Target: nuclear transport factor 2 family protein, from Chloroflexota bacterium.

Target sequence: MRAPHLSPVVTSAAEVVKAALDALEARDWDGFASRLHPDVVHRTPGVPEPILGRDAFIMISQQAVARAPDVSFEIERLVTEGDTVVVIGEWTFTGADGRVRQPSVSVIDLQDGLIWRDLEYLGLAT

Starting minibinder sequence: MSLEETFEKMLNEFKELKKNKSSELKIYIARIMISYFIFNLKMGPSEKSRKLAEEFDKELQKVIKE

Predicted starting complex, target first:
Amino acid sequence: MRAPHLSPVVTSAAEVVKAALDALEARDWDGFASRLHPDVVHRTPGVPEPILGRDAFIMISQQAVARAPDVSFEIERLVTEGDTVVVIGEWTFTGADGRVRQPSVSVIDLQDGLIWRDLEYLGLAT
Amino acid sequence: MSLEETFEKMLNEFKELKKNKSSELKIYIARIMISYFIFNLKMGPSEKSRKLAEEFDKELQKVIKE
Repeated sequence: MRAPHLSPVVTSAAEVVKAALDALEARDWDGFASRLHPDVVHRTPGVPEPILGRDAFIMISQQAVARAPDVSFEIERLVTEGDTVVVIGEWTFTGADGRVRQPSVSVIDLQDGLIWRDLEYLGLAT
Repeated sequence: MSLEETFEKMLNEFKELKKNKSSELKIYIARIMISYFIFNLKMGPSEKSRKLAEEFDKELQKVIKE
């Protein structure tokens, strides 16, 4: 048993985002969901519809993994200022024509220590 | 399964959800999944796939407006 009674641990914005990505990598949906604000909004420029709310975000993420079970995200860099985290990295997965590598930059804002807004720019896949 | 067959199946599921007046969440998720499918084709390397994406987008917009 961990003994956190000494003092509350203040988790930084970067630690919250890293933990969410680790949970996704592990397919730990409860861990992933626990780091999302109930009213989270995810947007990808070029996709007209935002993903609205934690339930939708989890369901869409699960469907994306089902379509590409080996999908993985590799963090290249995190830049943090206050409650904003910029995640620079790369999605990799096996698509219909072989391995796919797709660069990504997400600008993530936290509210109440939870992921609240995620603006994800996806680059050209190779 | 071809890109055309994949799109047709996704679009028919979306149509059936709307026709049956399923939950707003299920209808919206089905729409979003098609939009990401189209986006991935637009961002891919094949000119054929990018042209198909434009056709698929037109068809999706018609169903959204029905």

Nothing was measured at the bench; every structure and outcome here is a computed prediction.

Flag on the binder swaps R31K, M33Q and F39M, made together: possible large affinity loss against the starting design. All three sat on helix 2, where R31 had formed a salt bridge with target E49, M33 had rested against target I60 and Q63, and F39 had covered target T44, G46, V47 and L122. The variant could not be placed reliably on the target, and no single swap could be blamed. The starting design was kept.

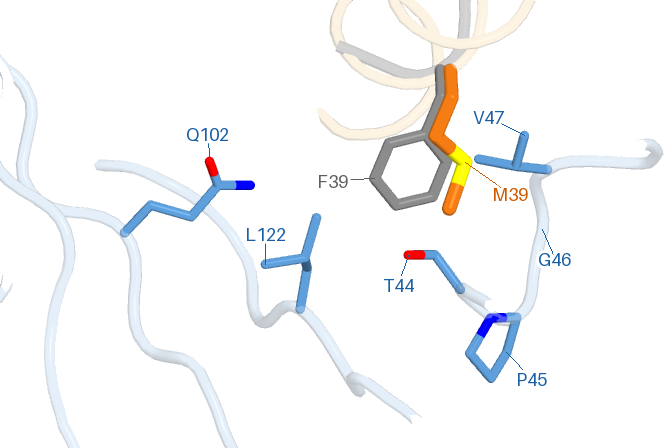
F39M beside target T44, P45, G46, V47, Q102 and L122, with the old side chain in gray, the new one in orange and target residues in blue. In every panel, a dashed line is a polar contact in that particular model; some don't hold up in repeat predictions, and the text doesn't count them.

With S23P, the binder likely ranked far below the starting design. Binder S23 lay in a loop with no consistent target contact, so the contacts did not explain why the modelled complex became uncertain. Proline restricts the backbone and may have disturbed the approach to helix 2. The swap was dropped.

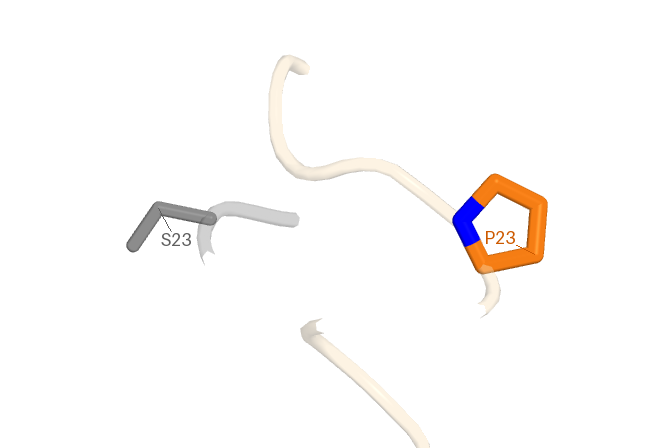
S23P laid onto the earlier design's pose, with no target residue near enough to draw.

The next design carried Y36V, and the predicted outcome for binding was a decline. On binder helix 2, Y36 had hydrogen-bonded to target T44 and leaned against T44 and V47. With valine, no dependable binding arrangement emerged, perhaps because the short side chain had neither the ring's reach nor its hydroxyl. Y36 stayed.

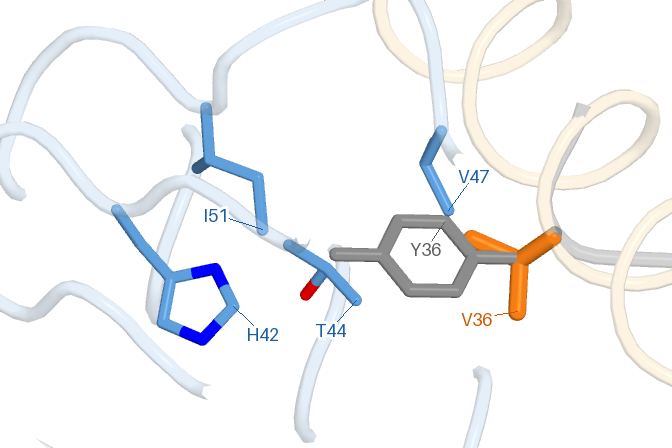
Y36V with target H42, T44, V47 and I51.

In models of the complex, the S35H variant bound more favorably than the starting design. Binder S35, on helix 2, had offered only a hydrogen bond to target E49. Histidine kept that bond and also lay against target P48 and E49, suggesting that a larger polar side chain suited this loop. Elsewhere, binder Y28 gained a hydrogen bond to the backbone of target L52, while binder L25, Y28 and I32 lost packing against target A56, E49 and I51, respectively. This became the best design so far.

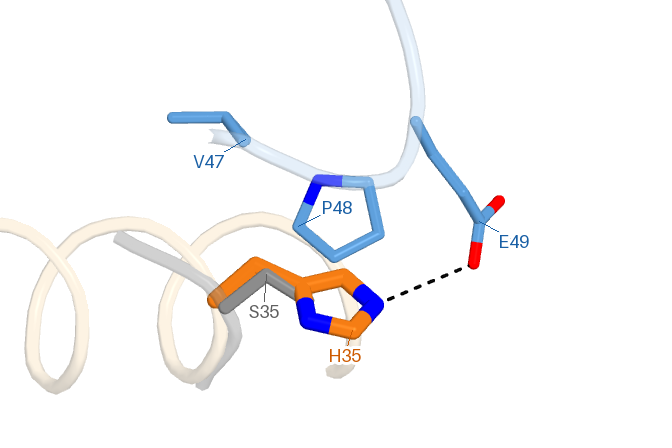
S35H with target V47, P48 and E49.

With I32A, the binder's predicted hold on the target loosened sharply. Binder I32, in the middle of helix 2, had touched target E49 and I60, and the alanine variant found no well-defined position. A lone methyl group probably left too little nonpolar surface to meet target I60. The swap was discarded.

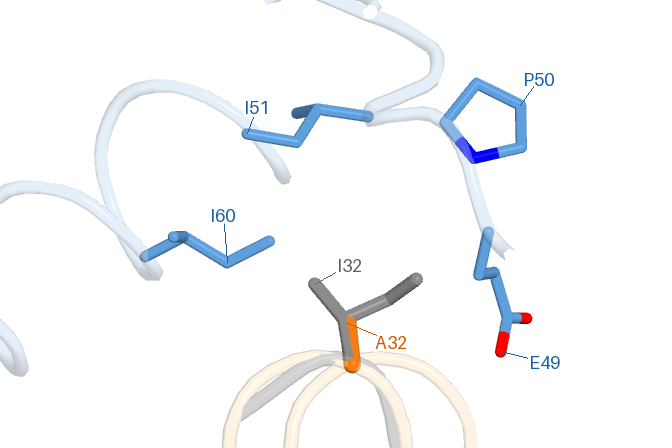
I32A with target E49, P50, I51 and I60.

Flag on I32V: possible no-op for affinity. Valine lost the contact with target E49 but still reached target I60. Set beside the alanine result, this suggested that the position could spare one carbon as long as a branched hydrophobic side chain remained. The best design so far kept I32.

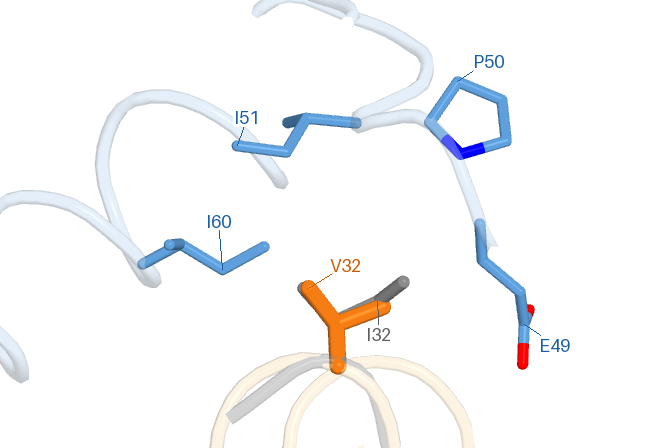
I32V with target E49, P50, I51 and I60.

With L25D, Y36D and F37N, all on helix 2, the binder likely ranked far below the best design so far. Binder L25 had touched target M59, and Y36 had hydrogen-bonded to target T44 while contacting T44, V47 and I51. Binder F37 had no regular partner on the target. The variant gave no trustworthy complex. Placing carboxylates against largely nonpolar surface was a plausible cost, although the swaps were not separated. None was retained.

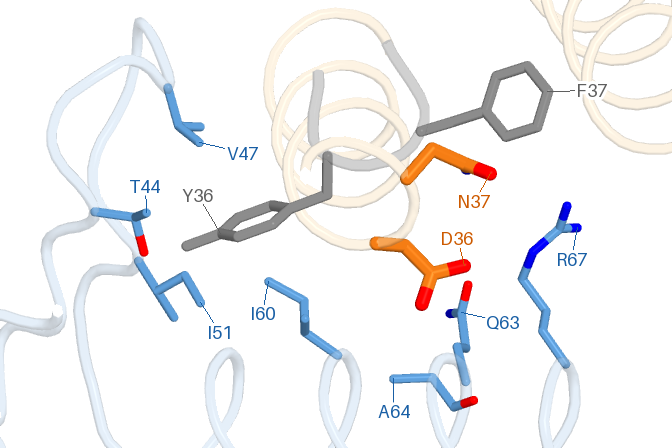
Y36D and F37N laid onto the earlier design's pose, with target T44, V47, I51, I60, Q63, A64 and R67.

Three swaps went into the next design, L3N, I32V and K51E, and the predicted outcome for binding was an improvement. On binder helix 1, L3 had made no lasting target contact, and N3 only grazed target A96 and D97. Binder V32 again kept target I60 and gave up E49. Position 51, on binder helix 3, had no steady partner as either lysine or glutamate. Since I32V alone had been neutral, the gain presumably involved the other swaps or the combination, but the contacts did not explain it. All three were carried forward.

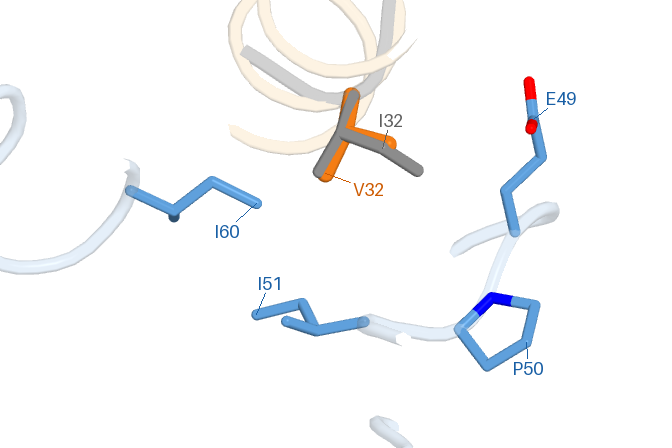
I32V, one of this design's swaps, with target E49, P50, I51 and I60.

In the modelled complex, the Y28F variant bound far less favorably than the best design so far. Binder Y28, on helix 2, had hydrogen-bonded to the backbone of target P50 and L52. Phenylalanine, lacking the hydroxyl, lost those bonds and settled against target I51 and A56, while binder L25 also picked up A56. The added packing apparently could not replace a polar anchor to the target's backbone. Y28 stayed.

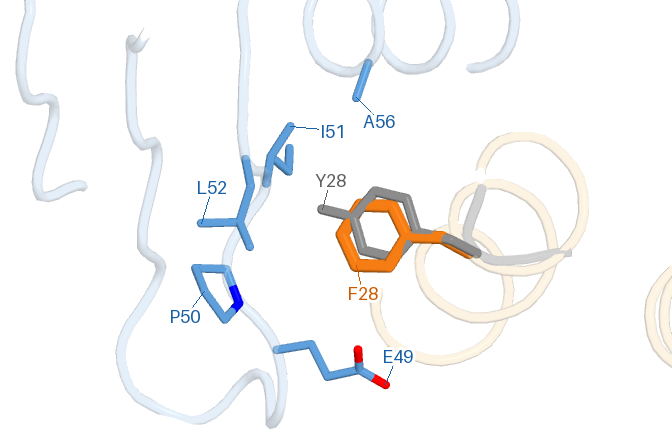
Y28F with target E49, P50, I51, L52 and A56.

With V32R, H35F and F39W, the binder's computed hold on the target loosened greatly. Along binder helix 2, V32 had met target I60, H35 had contacted target P48 and hydrogen-bonded to E49, and F39 had fitted against target T44, G46, V47 and L122. The new complex was too uncertain to read. A charge at a hydrophobic position, a lost hydrogen-bonding group and a bulkier ring could each have contributed. The design was set aside.

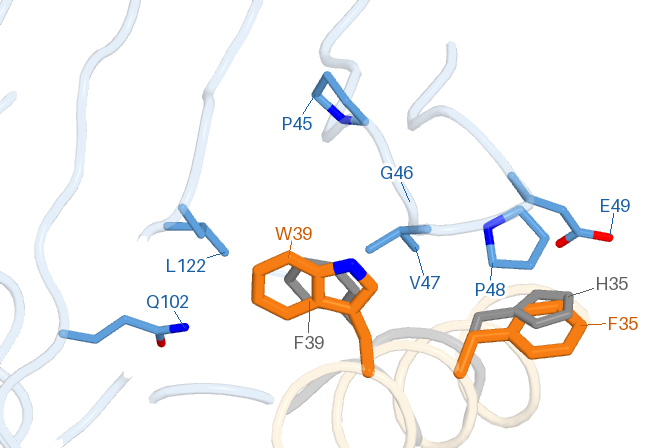
F39W and H35F with target P45, G46, V47, P48, E49, Q102 and L122.

Flag on M33S: possible affinity gain. Binder M33, on helix 2, had lain against target I60 and Q63, whereas serine made a hydrogen bond to Q63. Nearby, binder I29, V32 and Y36 gained contacts with target A56, E49 and H42, respectively. The small hydroxyl side chain was a natural partner for the glutamine amide, and removing bulk may have let the helix sit more snugly. S33 became part of the best design so far.

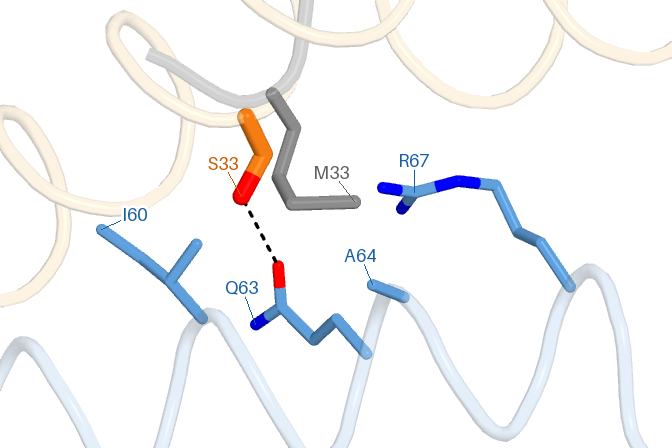
M33S with target I60, Q63, A64 and R67.

With I29V, the binder likely ranked above the best design so far. At this helix 2 position, valine touched the same target residues as isoleucine had: A56, M59 and I60. The differences appeared next door, where binder L25 gained target A56 and M59, and binder Y28 gained packing against target L52. A slightly smaller hydrophobic group seemed to fill the site while letting its neighbors approach. V29 was carried forward.

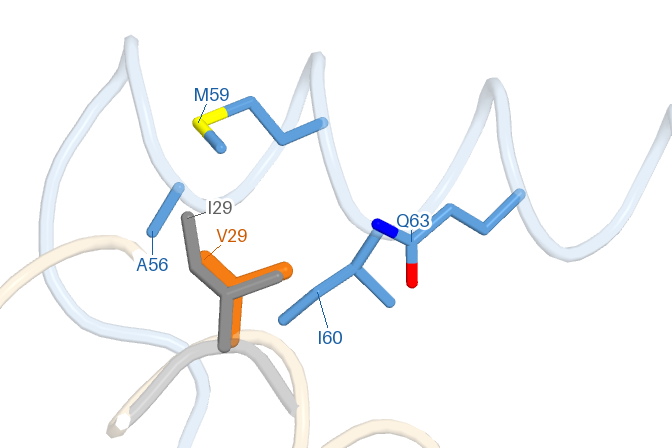
I29V with target A56, M59, I60 and Q63.

The binder then received R31F, and the predicted outcome for binding was a steep decline. Binder R31, on helix 2, had both lain against target E49 and formed a salt bridge with it. Phenylalanine kept the touch but could not pair with the charge. Target E49 also lost its hydrogen bond from binder H35 and its contact with binder V32, while binder L25 gained target D55. Arginine thus appeared to support several interactions around this glutamate, and it was kept.

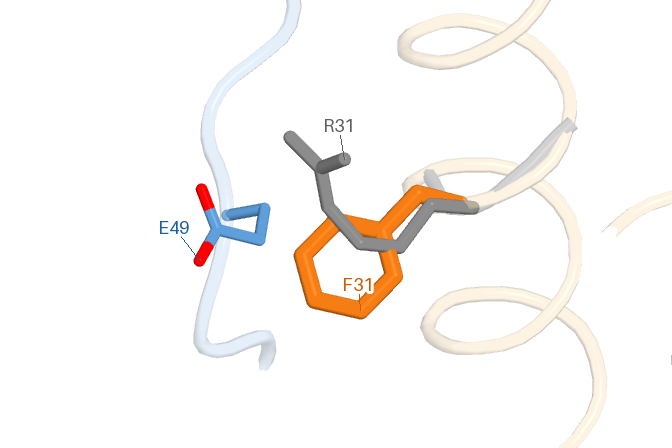
R31F with target E49.

In models of the complex, the Y28M variant bound less favorably than the best design so far. Binder Y28 had been hydrogen-bonding to the backbone of target P50 and L52 and resting on target L52 and A56. Methionine made neither bond and only brushed L52 and A56. Its flexible chain seemed a poor substitute for both the hydroxyl and the ring, despite a new contact between binder L25 and target D55. The swap was dropped.

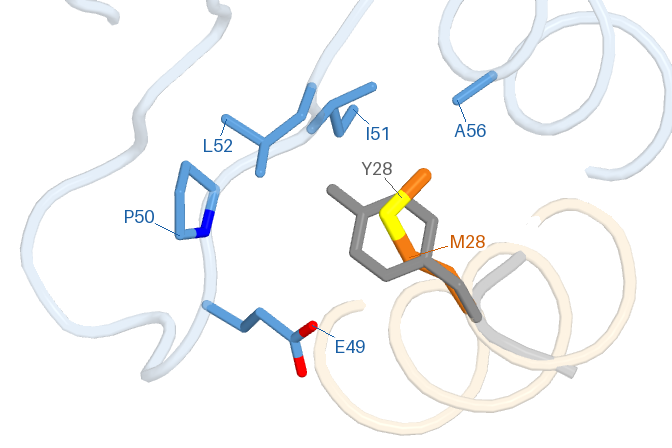
Y28M with target E49, P50, I51, L52 and A56.

With Y28F, now made alongside S33 and V29, the binder's predicted hold on the target loosened. The ring preserved the contacts with target L52 and A56, and binder L25 gained target D55, but the hydrogen bonds to the backbone of target P50 and L52 disappeared. Because the packing survived, this comparison pointed more directly to the hydroxyl as the valuable feature. Y28 again stayed.

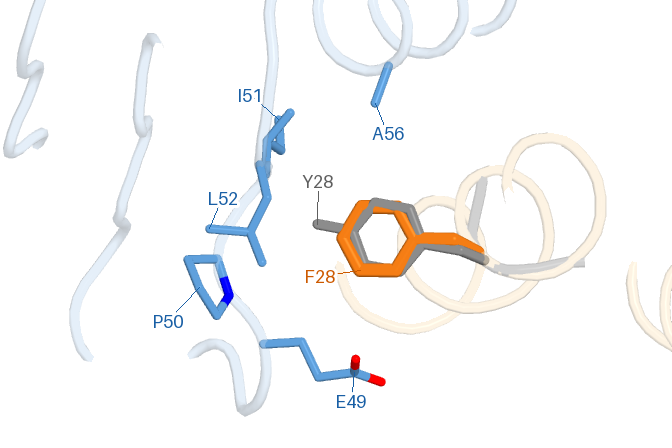
Y28F with target E49, P50, I51, L52 and A56 around it.

Flag on M43I: possibly no effect on affinity. Near the end of binder helix 2, M43 had touched target G123 and L124. Isoleucine touched target Q102, L122 and L124, and binder N40 gained a hydrogen bond to Q102. The backbone-to-backbone hydrogen bond with target A125 persisted. This edge of the site seemed to accept either hydrophobic shape, and the extra contacts brought no predicted benefit. M43 was kept.

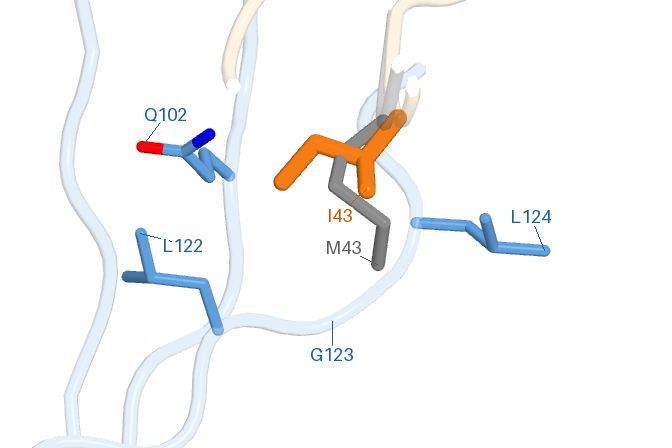
M43I with target Q102, L122, G123 and L124.

With P45A, the binder likely ranked alongside the best design so far. Binder P45, in the loop after helix 2, had rested on target A125 and T126, while alanine made only glancing contact with A125. Packing against the very end of the target chain probably contributed little. The swap was not adopted.

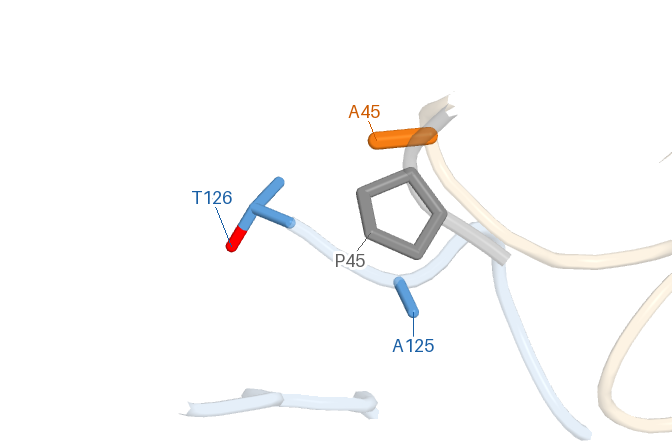
Binder P45A with target A125 and T126.

Another design combined M10Q, L25K and H35R, and the predicted outcome for binding was essentially no change. On binder helix 1, Q10 hydrogen-bonded to target R67, which M10 had simply leaned on. On helix 2, K25 traded leucine's contacts with target A56 and M59 for a salt bridge to target D55. Binder R35 still lay against target P48 and E49, with a salt bridge to E49 replacing histidine's hydrogen bond. Target R67 also gained packing from binder T6 and F37 and a hydrogen bond from binder S33, while binder V29 lost target I60. The new polar interactions may have been offset by lost hydrophobic contact and the cost of shedding water. None of these swaps was carried forward.

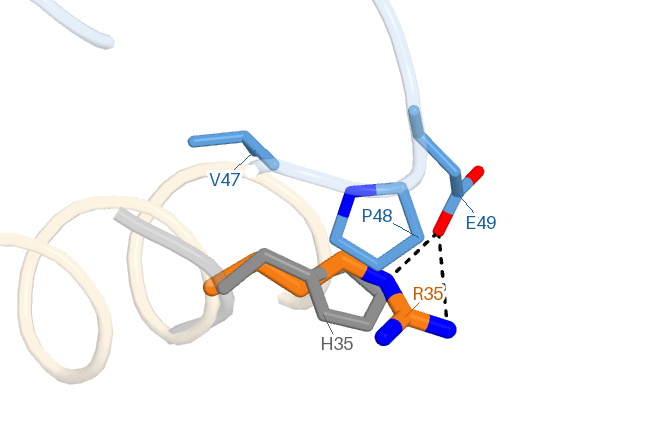
H35R with target V47, P48 and E49.

In the modelled complex, the F39L variant bound about as favorably as the best design so far. At this helix 2 position, leucine retained target G46 and V47 but no longer reached T44 or L122. Binder Y28 and Y36 also lost packing against target L52 and H42, respectively. An aromatic ring therefore seemed dispensable here, though the contacts did not show why these losses cost so little. F39 remained.

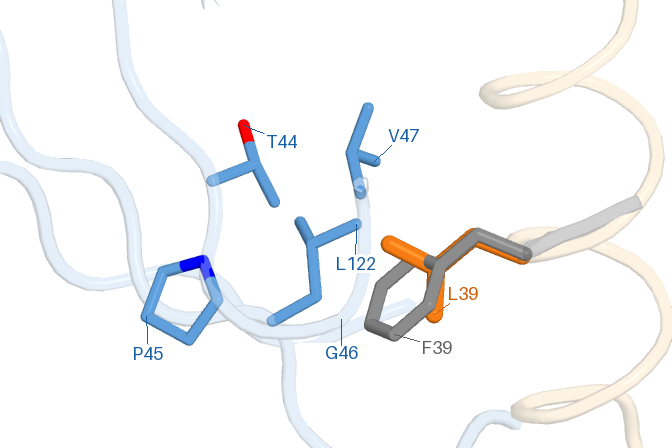
F39L with target T44, P45, G46, V47 and L122.

The best design overall was the one reached with I29V, carrying L3N, I29V, I32V, M33S, S35H and K51E. It was predicted to bind far better than the starting design, and its interface was modelled with confidence.

Final sequence: MSNEETFEKMLNEFKELKKNKSSELKIYVARVSIHYFIFNLKMGPSEKSRELAEEFDKELQKVIKE

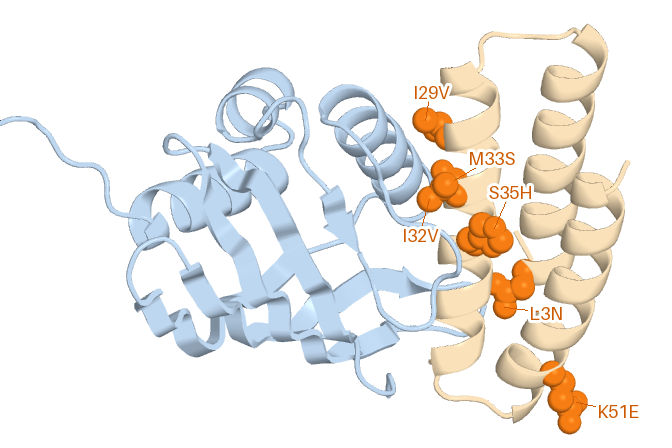
The whole final complex, with the target in pale blue, the binder in pale orange and the side chains that differ from the start as orange spheres.

Against this target, the predictions favored a binder whose helix 2 combined specific polar anchors with compact hydrophobic side chains. The clearest anchors were binder Y28, whose hydroxyl reached the backbone of target P50 and L52, and binder R31, which paired with target E49. Histidine was preferred to serine at binder position 35, where it bonded to the same glutamate and covered target P48; arginine appeared tolerable there, but was seen only with other swaps. Tyrosine was preferred to valine at binder position 36, and in the final design it hydrogen-bonded to target H42 and T44 while contacting V47 and I51.

Facing the target helix that bears A56, M59, I60 and Q63, the predictions favored modest size: valine at binder position 29, valine or isoleucine at 32, and serine at 33 to bond with Q63. The far end of the interface was more permissive, accepting phenylalanine or leucine at binder position 39, methionine or isoleucine at 43, and proline or alanine at 45.

The predictions argued against removing the binder's hydroxyl at 28, replacing its charge at 31 with a nonpolar ring, shrinking 32 to alanine or 36 to valine, and putting proline at 23. Combinations that placed charges at 32 or 36 also fared poorly, although the blame could not be assigned to one swap. Additional contacts alone did not ensure better predicted binding, and the favored design kept the polar anchors intact with small, close-fitting side chains between them.